# Shaping a nanobody against a cupin protein

The surface this nanobody covers is a set of beta strands and their adjoining loops, where hydrophobic side chains lie among histidines and charged residues. It belongs to a quercetin dioxygenase-like cupin family protein. Every structure and binding effect described here is inferred by computation, not observed in an experiment.

Target sequence: MQKLSLDAKAREHLERAAASSTGRSAETLYGGHEHALRQTLIALRAGTTLSEHENPGEATVLVLRGRVRLRSGEESWEGMAGDLLLVPPARHSLEALEDAATLLTVVKAG

Starting nanobody: QVQLVETGGGLVQAGGSLRLSCAASGSTSSIYDMGWFRQAPGKEREFVATIKWKGGSTYYADSVKGRFTISRDNGKNMVYLQMHSLKPEDTAIYYCAAEVIDLNYINPYHDYWGQGTQVTVSS

Structure prediction before any mutation:
Amino acid sequence: MQKLSLDAKAREHLERAAASSTGRSAETLYGGHEHALRQTLIALRAGTTLSEHENPGEATVLVLRGRVRLRSGEESWEGMAGDLLLVPPARHSLEALEDAATLLTVVKAG
Amino acid sequence: QVQLVETGGGLVQAGGSLRLSCAASGSTSSIYDMGWFRQAPGKEREFVATIKWKGGSTYYADSVKGRFTISRDNGKNMVYLQMHSLKPEDTAIYYCAAEVIDLNYINPYHDYWGQGTQVTVSS
């Protein structure tokens, strides 16, 4: 039995992202080839963008800290702490509008 | 971005041993785990074993527990599958797999696969 604090992980990785040359820091909290489920905490320094990759399987992004923008084509949605972003199958990008921490959840198809 | 090369496959008699190796090259700093899958003719690819890059935890399919050992070389991007007490049902193409976390993408999970190496266990 194991417990993790998302609050503590978010603080840790926000600090690392701020010091990183890429503006990014992440830790997969659950995953590996023995599992279908993936959960990864991703911290982004303000202004950092993640490019989309087509073929994301089933995915959600929970915003833990700060604010992000999810963009697909000409549409965009902003999310703040407490918001759950439902990732559609189309191409997307994610931008940190301020220093932000998110929890990505994905179910991998085998 | 990541290339995987397997070696060590071959023909072995039942009860024998083989050691498979997998070398990873390219953008390897973000590997989450590396491991082995296998596929016998007419069957689906099945999980065999994996080792987590951080911490070195290992996981095995029930069918190989106690007979196979996965390990990695310290400071190298090499993973090994030591196979003992081989049985004819272990005959398969063995594939090395790596999962990389690539934060350039919203979906950061990227699987890379080797071309496979044949293991044949004769009775």

Residues are numbered sequentially along each chain, without an antibody numbering scheme. Of the binder's three binding loops, CDR1 and CDR2 meet the target loop from G31 to E34. CDR3 reaches across the target's strands to the stretch from S51 to P56. Each trial edits the best design so far, called the reference, and is compared with it.

## Trial 1

What does Y32T/L103M, in CDR1 and CDR3, do to the starting design?

Prediction: The pair is expected to hurt, so the start remains the reference. Binder Y32 rests against target T28, G31 and G32, whereas the smaller threonine finds no lasting contact. Binder M103 keeps leucine's packing with target R24 and A26 and its backbone hydrogen bond to R24. The missing ring is the likelier cause, though neither edit is tested alone.

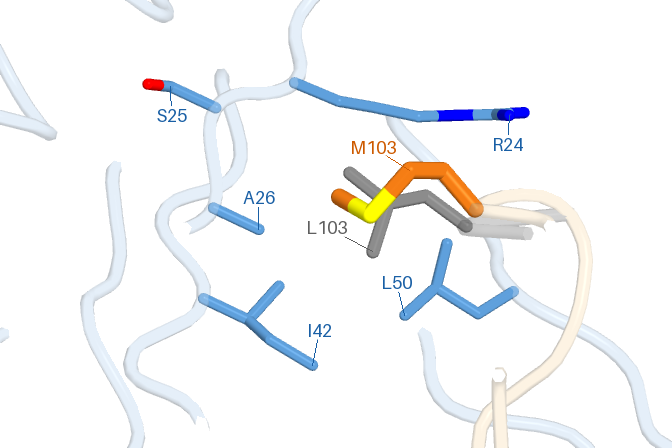
L103M near target R24, S25 and A26, with the old side chain in gray, the new one in orange and target residues in blue. Each close-up shows one of several predicted models, with close polar atoms joined by dashes; the description keeps to bonds found in a majority of the models.

## Trial 2

How does the binder fare with D33N/N104K, which removes a negative charge from CDR1 and adds a positive one to CDR3?

Prediction: Computed binding goes up, and both edits enter the reference. Binder D33 hydrogen-bonds to target H33 but sits near the negative E34. Asparagine keeps a bond to that histidine without the like charge, which may explain the gain. Binder K104 gives up a hydrogen bond to target R24 while preserving the backbone pairing with S51. Elsewhere, binder T50 gains a hydrogen bond to target H33 as binder D111 loses one.

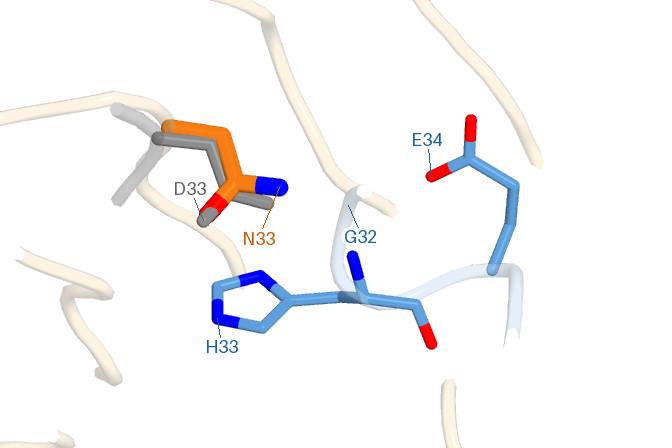
D33N beside target G32, H33 and E34.

## Trial 3

What follows from L103T/Y109R, both in CDR3?

Prediction: This variant scores far below the reference and is dropped. Binder Y109 lies against target R38 and V106 and hydrogen-bonds to T40. Arginine touches only target K108, which loses its salt bridge to binder D111. Binder T103 keeps most of leucine's contacts, losing target S25. Giving up the ring and placing a positive charge beside two others plausibly does most of the harm.

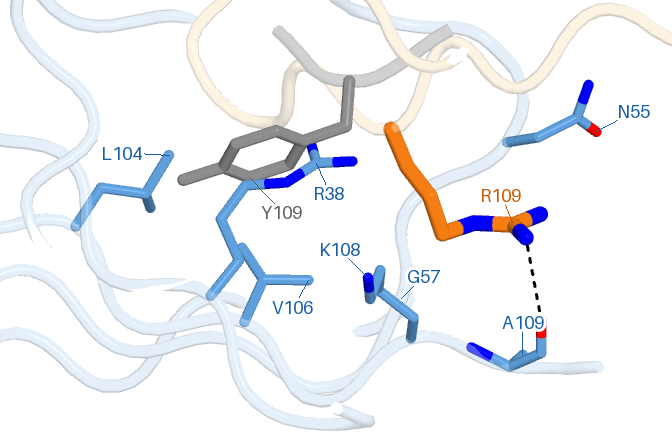
Y109R among target R38, V106 and K108.

## Trial 4

What if the CDR3 edits are N107D/Y109R, adding one charge of each sign?

Prediction: Computed binding goes down sharply, and the reference stands. Before the edits, binder N107 touches target P56 and bonds through its backbone to target E52, while binder Y109 sits on the strands. The variant cannot be placed reliably on the target, so its contacts are unknown. Balancing the added charge does not appear to make up for the tyrosine.

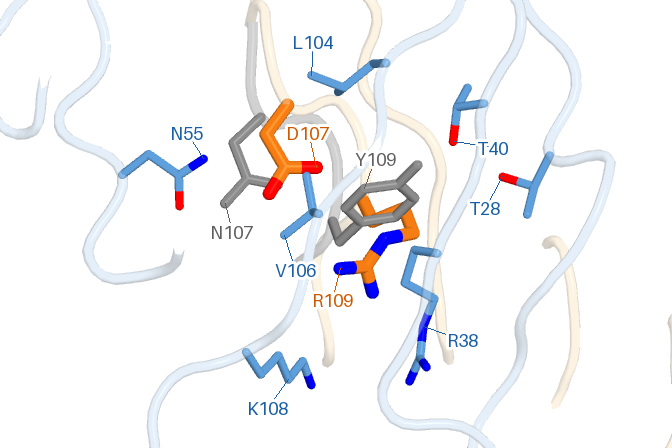
N107D/Y109R with target R38, T40, N55 and K108.

## Trial 5

How does N33A/K52Y, in CDR1 and CDR2, compare?

Prediction: These edits are expected to hurt badly and are not kept. In the reference, binder N33 hydrogen-bonds to target H33, and binder K52 bonds to the backbone of target G31 and forms a salt bridge with E34. No dependable complex emerges for the variant. Alanine has no polar side chain and tyrosine no positive charge, so both could loosen the hold on this loop.

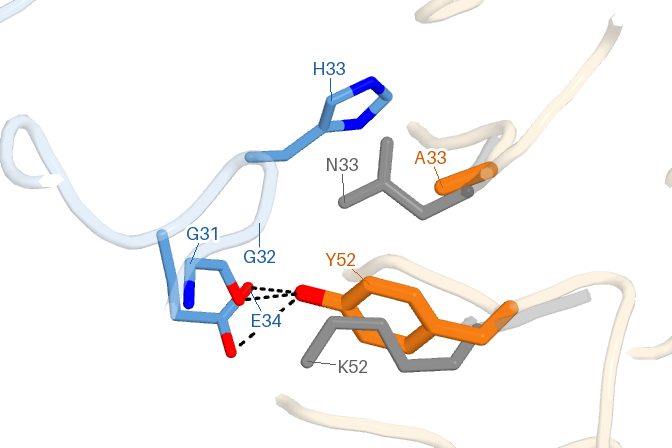
N33A/K52Y at the target loop from G31 to E34.

## Trial 6

What happens when T50Q/Y109N puts amide side chains into CDR2 and CDR3?

Prediction: The design scores far below the reference, which is retained. The edits replace binder T50, a hydrogen-bond partner of target H33, and the binder tyrosine that bonds to target T40. Amides can also hydrogen-bond, but glutamine may be too long and asparagine too short. The modelled placement is too uncertain to check either idea.

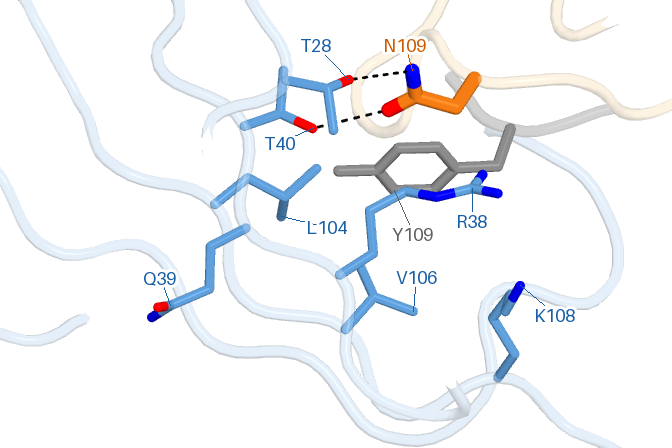
Y109N near target R38, T40 and V106.

## Trial 7

Which way does Y59P/A98N, in CDR2 and at the base of CDR3, move the design?

Prediction: Computed binding goes far down, and both edits are discarded. Binder Y59 leans on target E34, while binder A98 only grazes target H33. The variant has no trustworthy position on the target. Proline removes the ring and restricts the backbone, and asparagine needs more room than alanine, so either could disturb the nanobody's own structure.

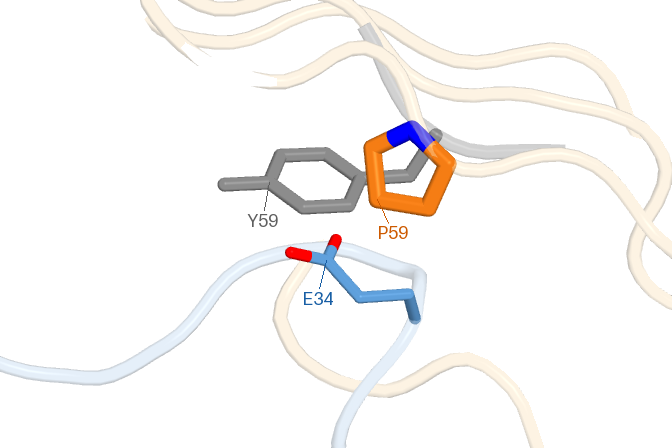
Y59P beside target E34, with the variant laid onto the earlier design's pose.

## Trial 8

What is the effect of T50A/L103I, in CDR2 and CDR3?

Prediction: The pair is expected to hurt a great deal, leaving the reference unchanged. Binder A50 loses threonine's hydrogen bond to target H33 and only brushes that loop. Binder I103 still covers target R24, S25 and A26, but its backbone bond to R24 is gone. These modest chemical changes remove hydrogen bonds at two separate sites, and either loss may matter.

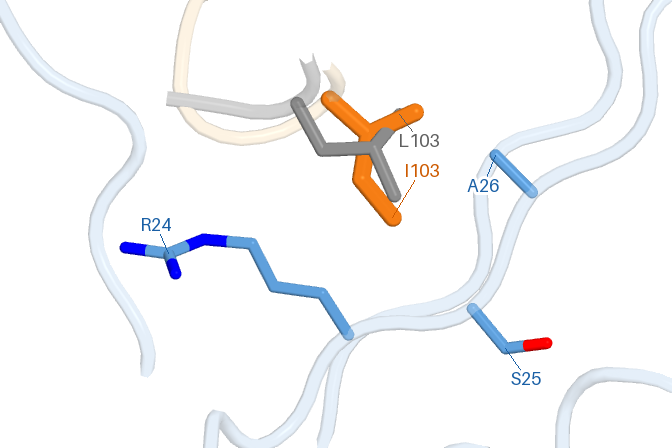
L103I alongside target R24, S25 and A26.

## Trial 9

What comes of Y59R/Y105L, which replaces one tyrosine in CDR2 and another in CDR3?

Prediction: It scores far below the reference and is set aside. Binder R59 gains a salt bridge to target E34, but binder K52 loses its own, so the glutamate merely changes partners. Binder L105 keeps contact with target H53 but not S51, and binder I106 loses its backbone pairing with that serine. The new salt bridge seems too little to offset these losses.

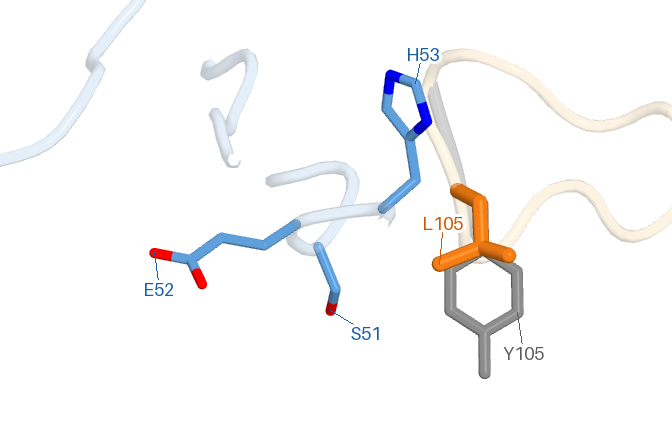
Y105L next to target S51, E52 and H53.

## Trial 10

How does the design respond to K52R/I106F, in CDR2 and CDR3?

Prediction: The edits are expected to help, and this variant becomes the reference. Binder R52 preserves lysine's bonds to target G31 and E34. Binder I106 touches target H92 and L94; phenylalanine keeps these and the S51 backbone bond while also reaching P56, V61, L70 and V87. Better filling of this largely hydrophobic pocket is a likely explanation, although the arginine may contribute.

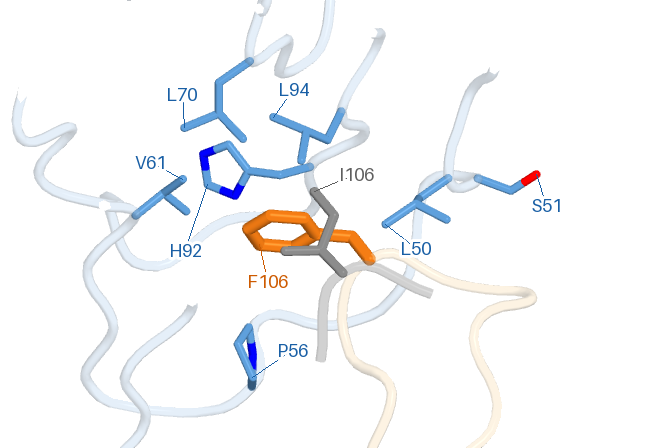
I106F among target P56, V61, L70, H92 and L94.

## Trial 11

What if N107Y/Y109S shifts a tyrosine two places along CDR3?

Prediction: Computed binding goes down, so the reference holds. Where binder N107 touches only target P56, tyrosine spreads over a broad patch and hydrogen-bonds to target N55 and H92. Binder S109, however, retains only target R38, losing V106 and T40. The salt bridge from binder E99 to target K108 also disappears, as does the backbone pairing of binder K104 with target S51. The new contacts apparently fail to replace the old.

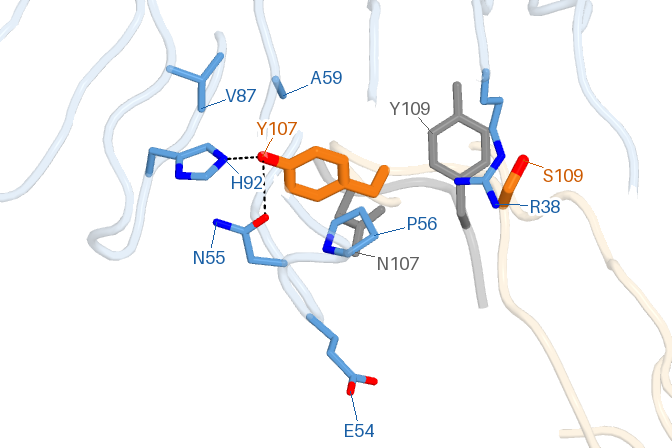
N107Y/Y109S with target R38, N55, P56 and H92.

## Trial 12

Where does T50K/F106L, in CDR2 and CDR3, leave the binder?

Prediction: It scores far below the reference and goes no further. No reliable binding geometry is found, so only the old contacts offer clues. A long, charged lysine may not fit where binder T50 meets target H33, and leucine probably fills less of the pocket around target V61 and L70 than binder F106 does.

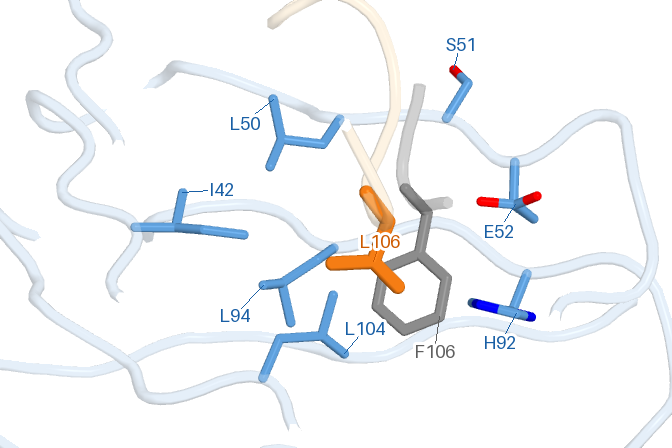
F106L near target L50, H92 and L94.

## Trial 13

What does Y32H/Y105N, in CDR1 and CDR3, bring?

Prediction: This design scores above the reference and takes its place. Binder H32 stays against target T28 and adds a hydrogen bond to the backbone of target G31. Binder N105 maintains tyrosine's contacts with target S51 and H53, while binder K104 gains another backbone bond to that serine. The added bonds may account for the gain, but the two edits' shares cannot be separated.

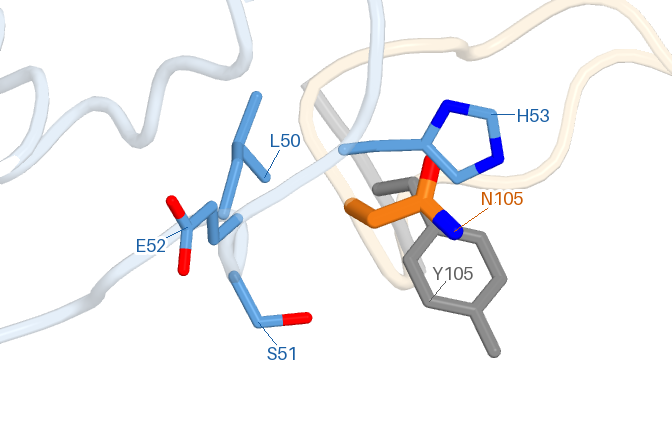
Y105N beside target S51, E52 and H53.

## Trial 14

How does T50Y/K104E, a ring in CDR2 and a charge reversal in CDR3, turn out?

Prediction: Computed binding goes down steeply, and neither edit is carried forward. Binder T50 bonds to target H33, and binder K104 holds target S51 through its backbone. The variant's placement is unresolved. Glutamate could in principle make the same backbone bonds, which casts suspicion on losing the threonine, though the reversed charge cannot be cleared.

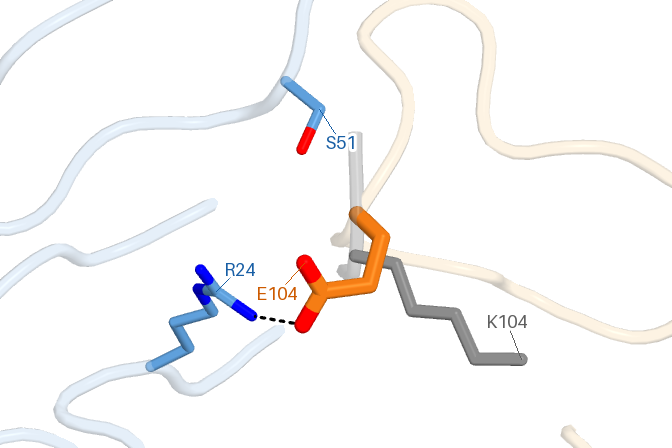
K104E with target R24 and S51.

## Trial 15

What results from N33L/G35K, both in CDR1?

Prediction: The combination is expected to hurt severely, and the reference stays. Binder N33 hydrogen-bonds to both the side chain and backbone of target H33, which binder G35 scarcely reaches. Leucine's side chain cannot make those bonds, and lysine adds bulk where there was almost none. Both explanations are tentative, since the variant settles into no convincing complex.

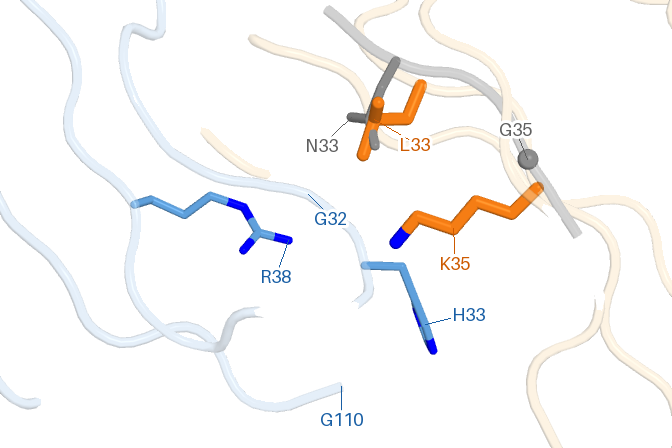
N33L/G35K near target G32, H33 and R38.

## Trial 16

What is the outcome of Y59S/D111L, in CDR2 and CDR3?

Prediction: The variant scores far below the reference and is rejected. Binder Y59 lies against target E34, and binder D111 forms a salt bridge with target K108. The new contacts cannot be assigned with confidence, but serine offers less packing surface and leucine has no charge, so either edit could be costly.

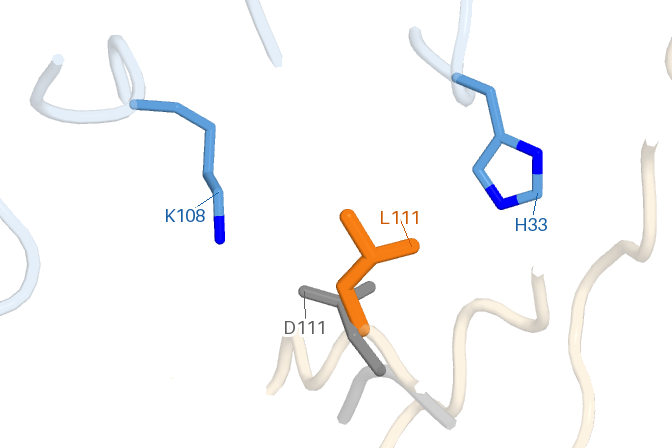
D111L with target H33 and K108.

## Trial 17

How does F106Y/Y109A, which adds a hydroxyl to one CDR3 ring and removes another ring, fare?

Prediction: Computed binding goes down by a wide margin, and the reference is kept. Binder F106 occupies the hydrophobic pocket, where a hydroxyl might lack room or a partner. Binder Y109 spans target R38, T40, P56, L104, V106 and K108, a surface alanine could hardly cover. Without a credible model of the bound variant, neither edit can be singled out.

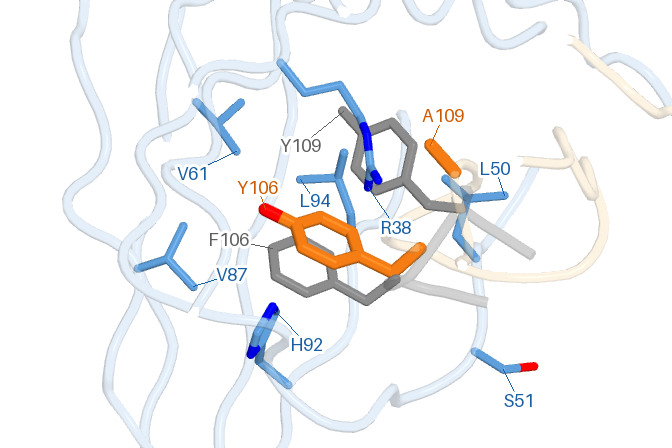
F106Y/Y109A with target R38, V61, V87, H92 and L94.

## The resulting design and what this target wants

The best design is that of trial 13, which carries Y32H/D33N/K52R/N104K/Y105N/I106F. It scores far above the start, and its interface is predicted with confidence.

Final nanobody: QVQLVETGGGLVQAGGSLRLSCAASGSTSSIHNMGWFRQAPGKEREFVATIRWKGGSTYYADSVKGRFTISRDNGKNMVYLQMHSLKPEDTAIYYCAAEVIDLKNFNPYHDYWGQGTQVTVSS

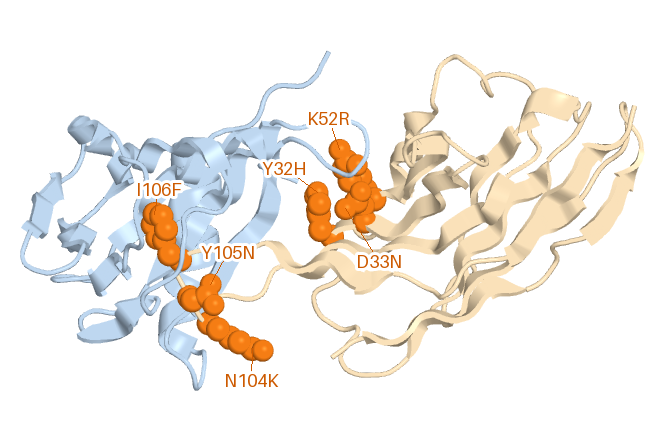
The whole final complex, with the target in pale blue, the binder in pale orange and side chains that differ from the start as orange spheres.

Because every edit comes paired with another, preferences at single positions are inferences. Around the target loop from G31 to E34, the predictions favor polar binder side chains: a hydrogen-bonding ring at 32, a neutral amide at 33, threonine at 50 and a positive charge at 52. Binder F37, F47 and Y59 supply aromatic packing around them.

In CDR3, the predictions favor phenylalanine at 106 for the hydrophobic pocket and tyrosine at 109 for the strands around target T40. Acidic binder residues at 99 and 111 pair with target K108, the former also with R38. Binder L103, K104 and F106 use their backbones to hold target R24 and S51, while binder position 105 can do without a ring.

The predictions argue against disturbing those backbone bonds, putting a nonpolar side chain at binder position 33 or removing the charge at 52 or 111. They also favor leaving binder T50, Y59 and Y109 in place, since every tested pair that replaces one of them scores below its reference.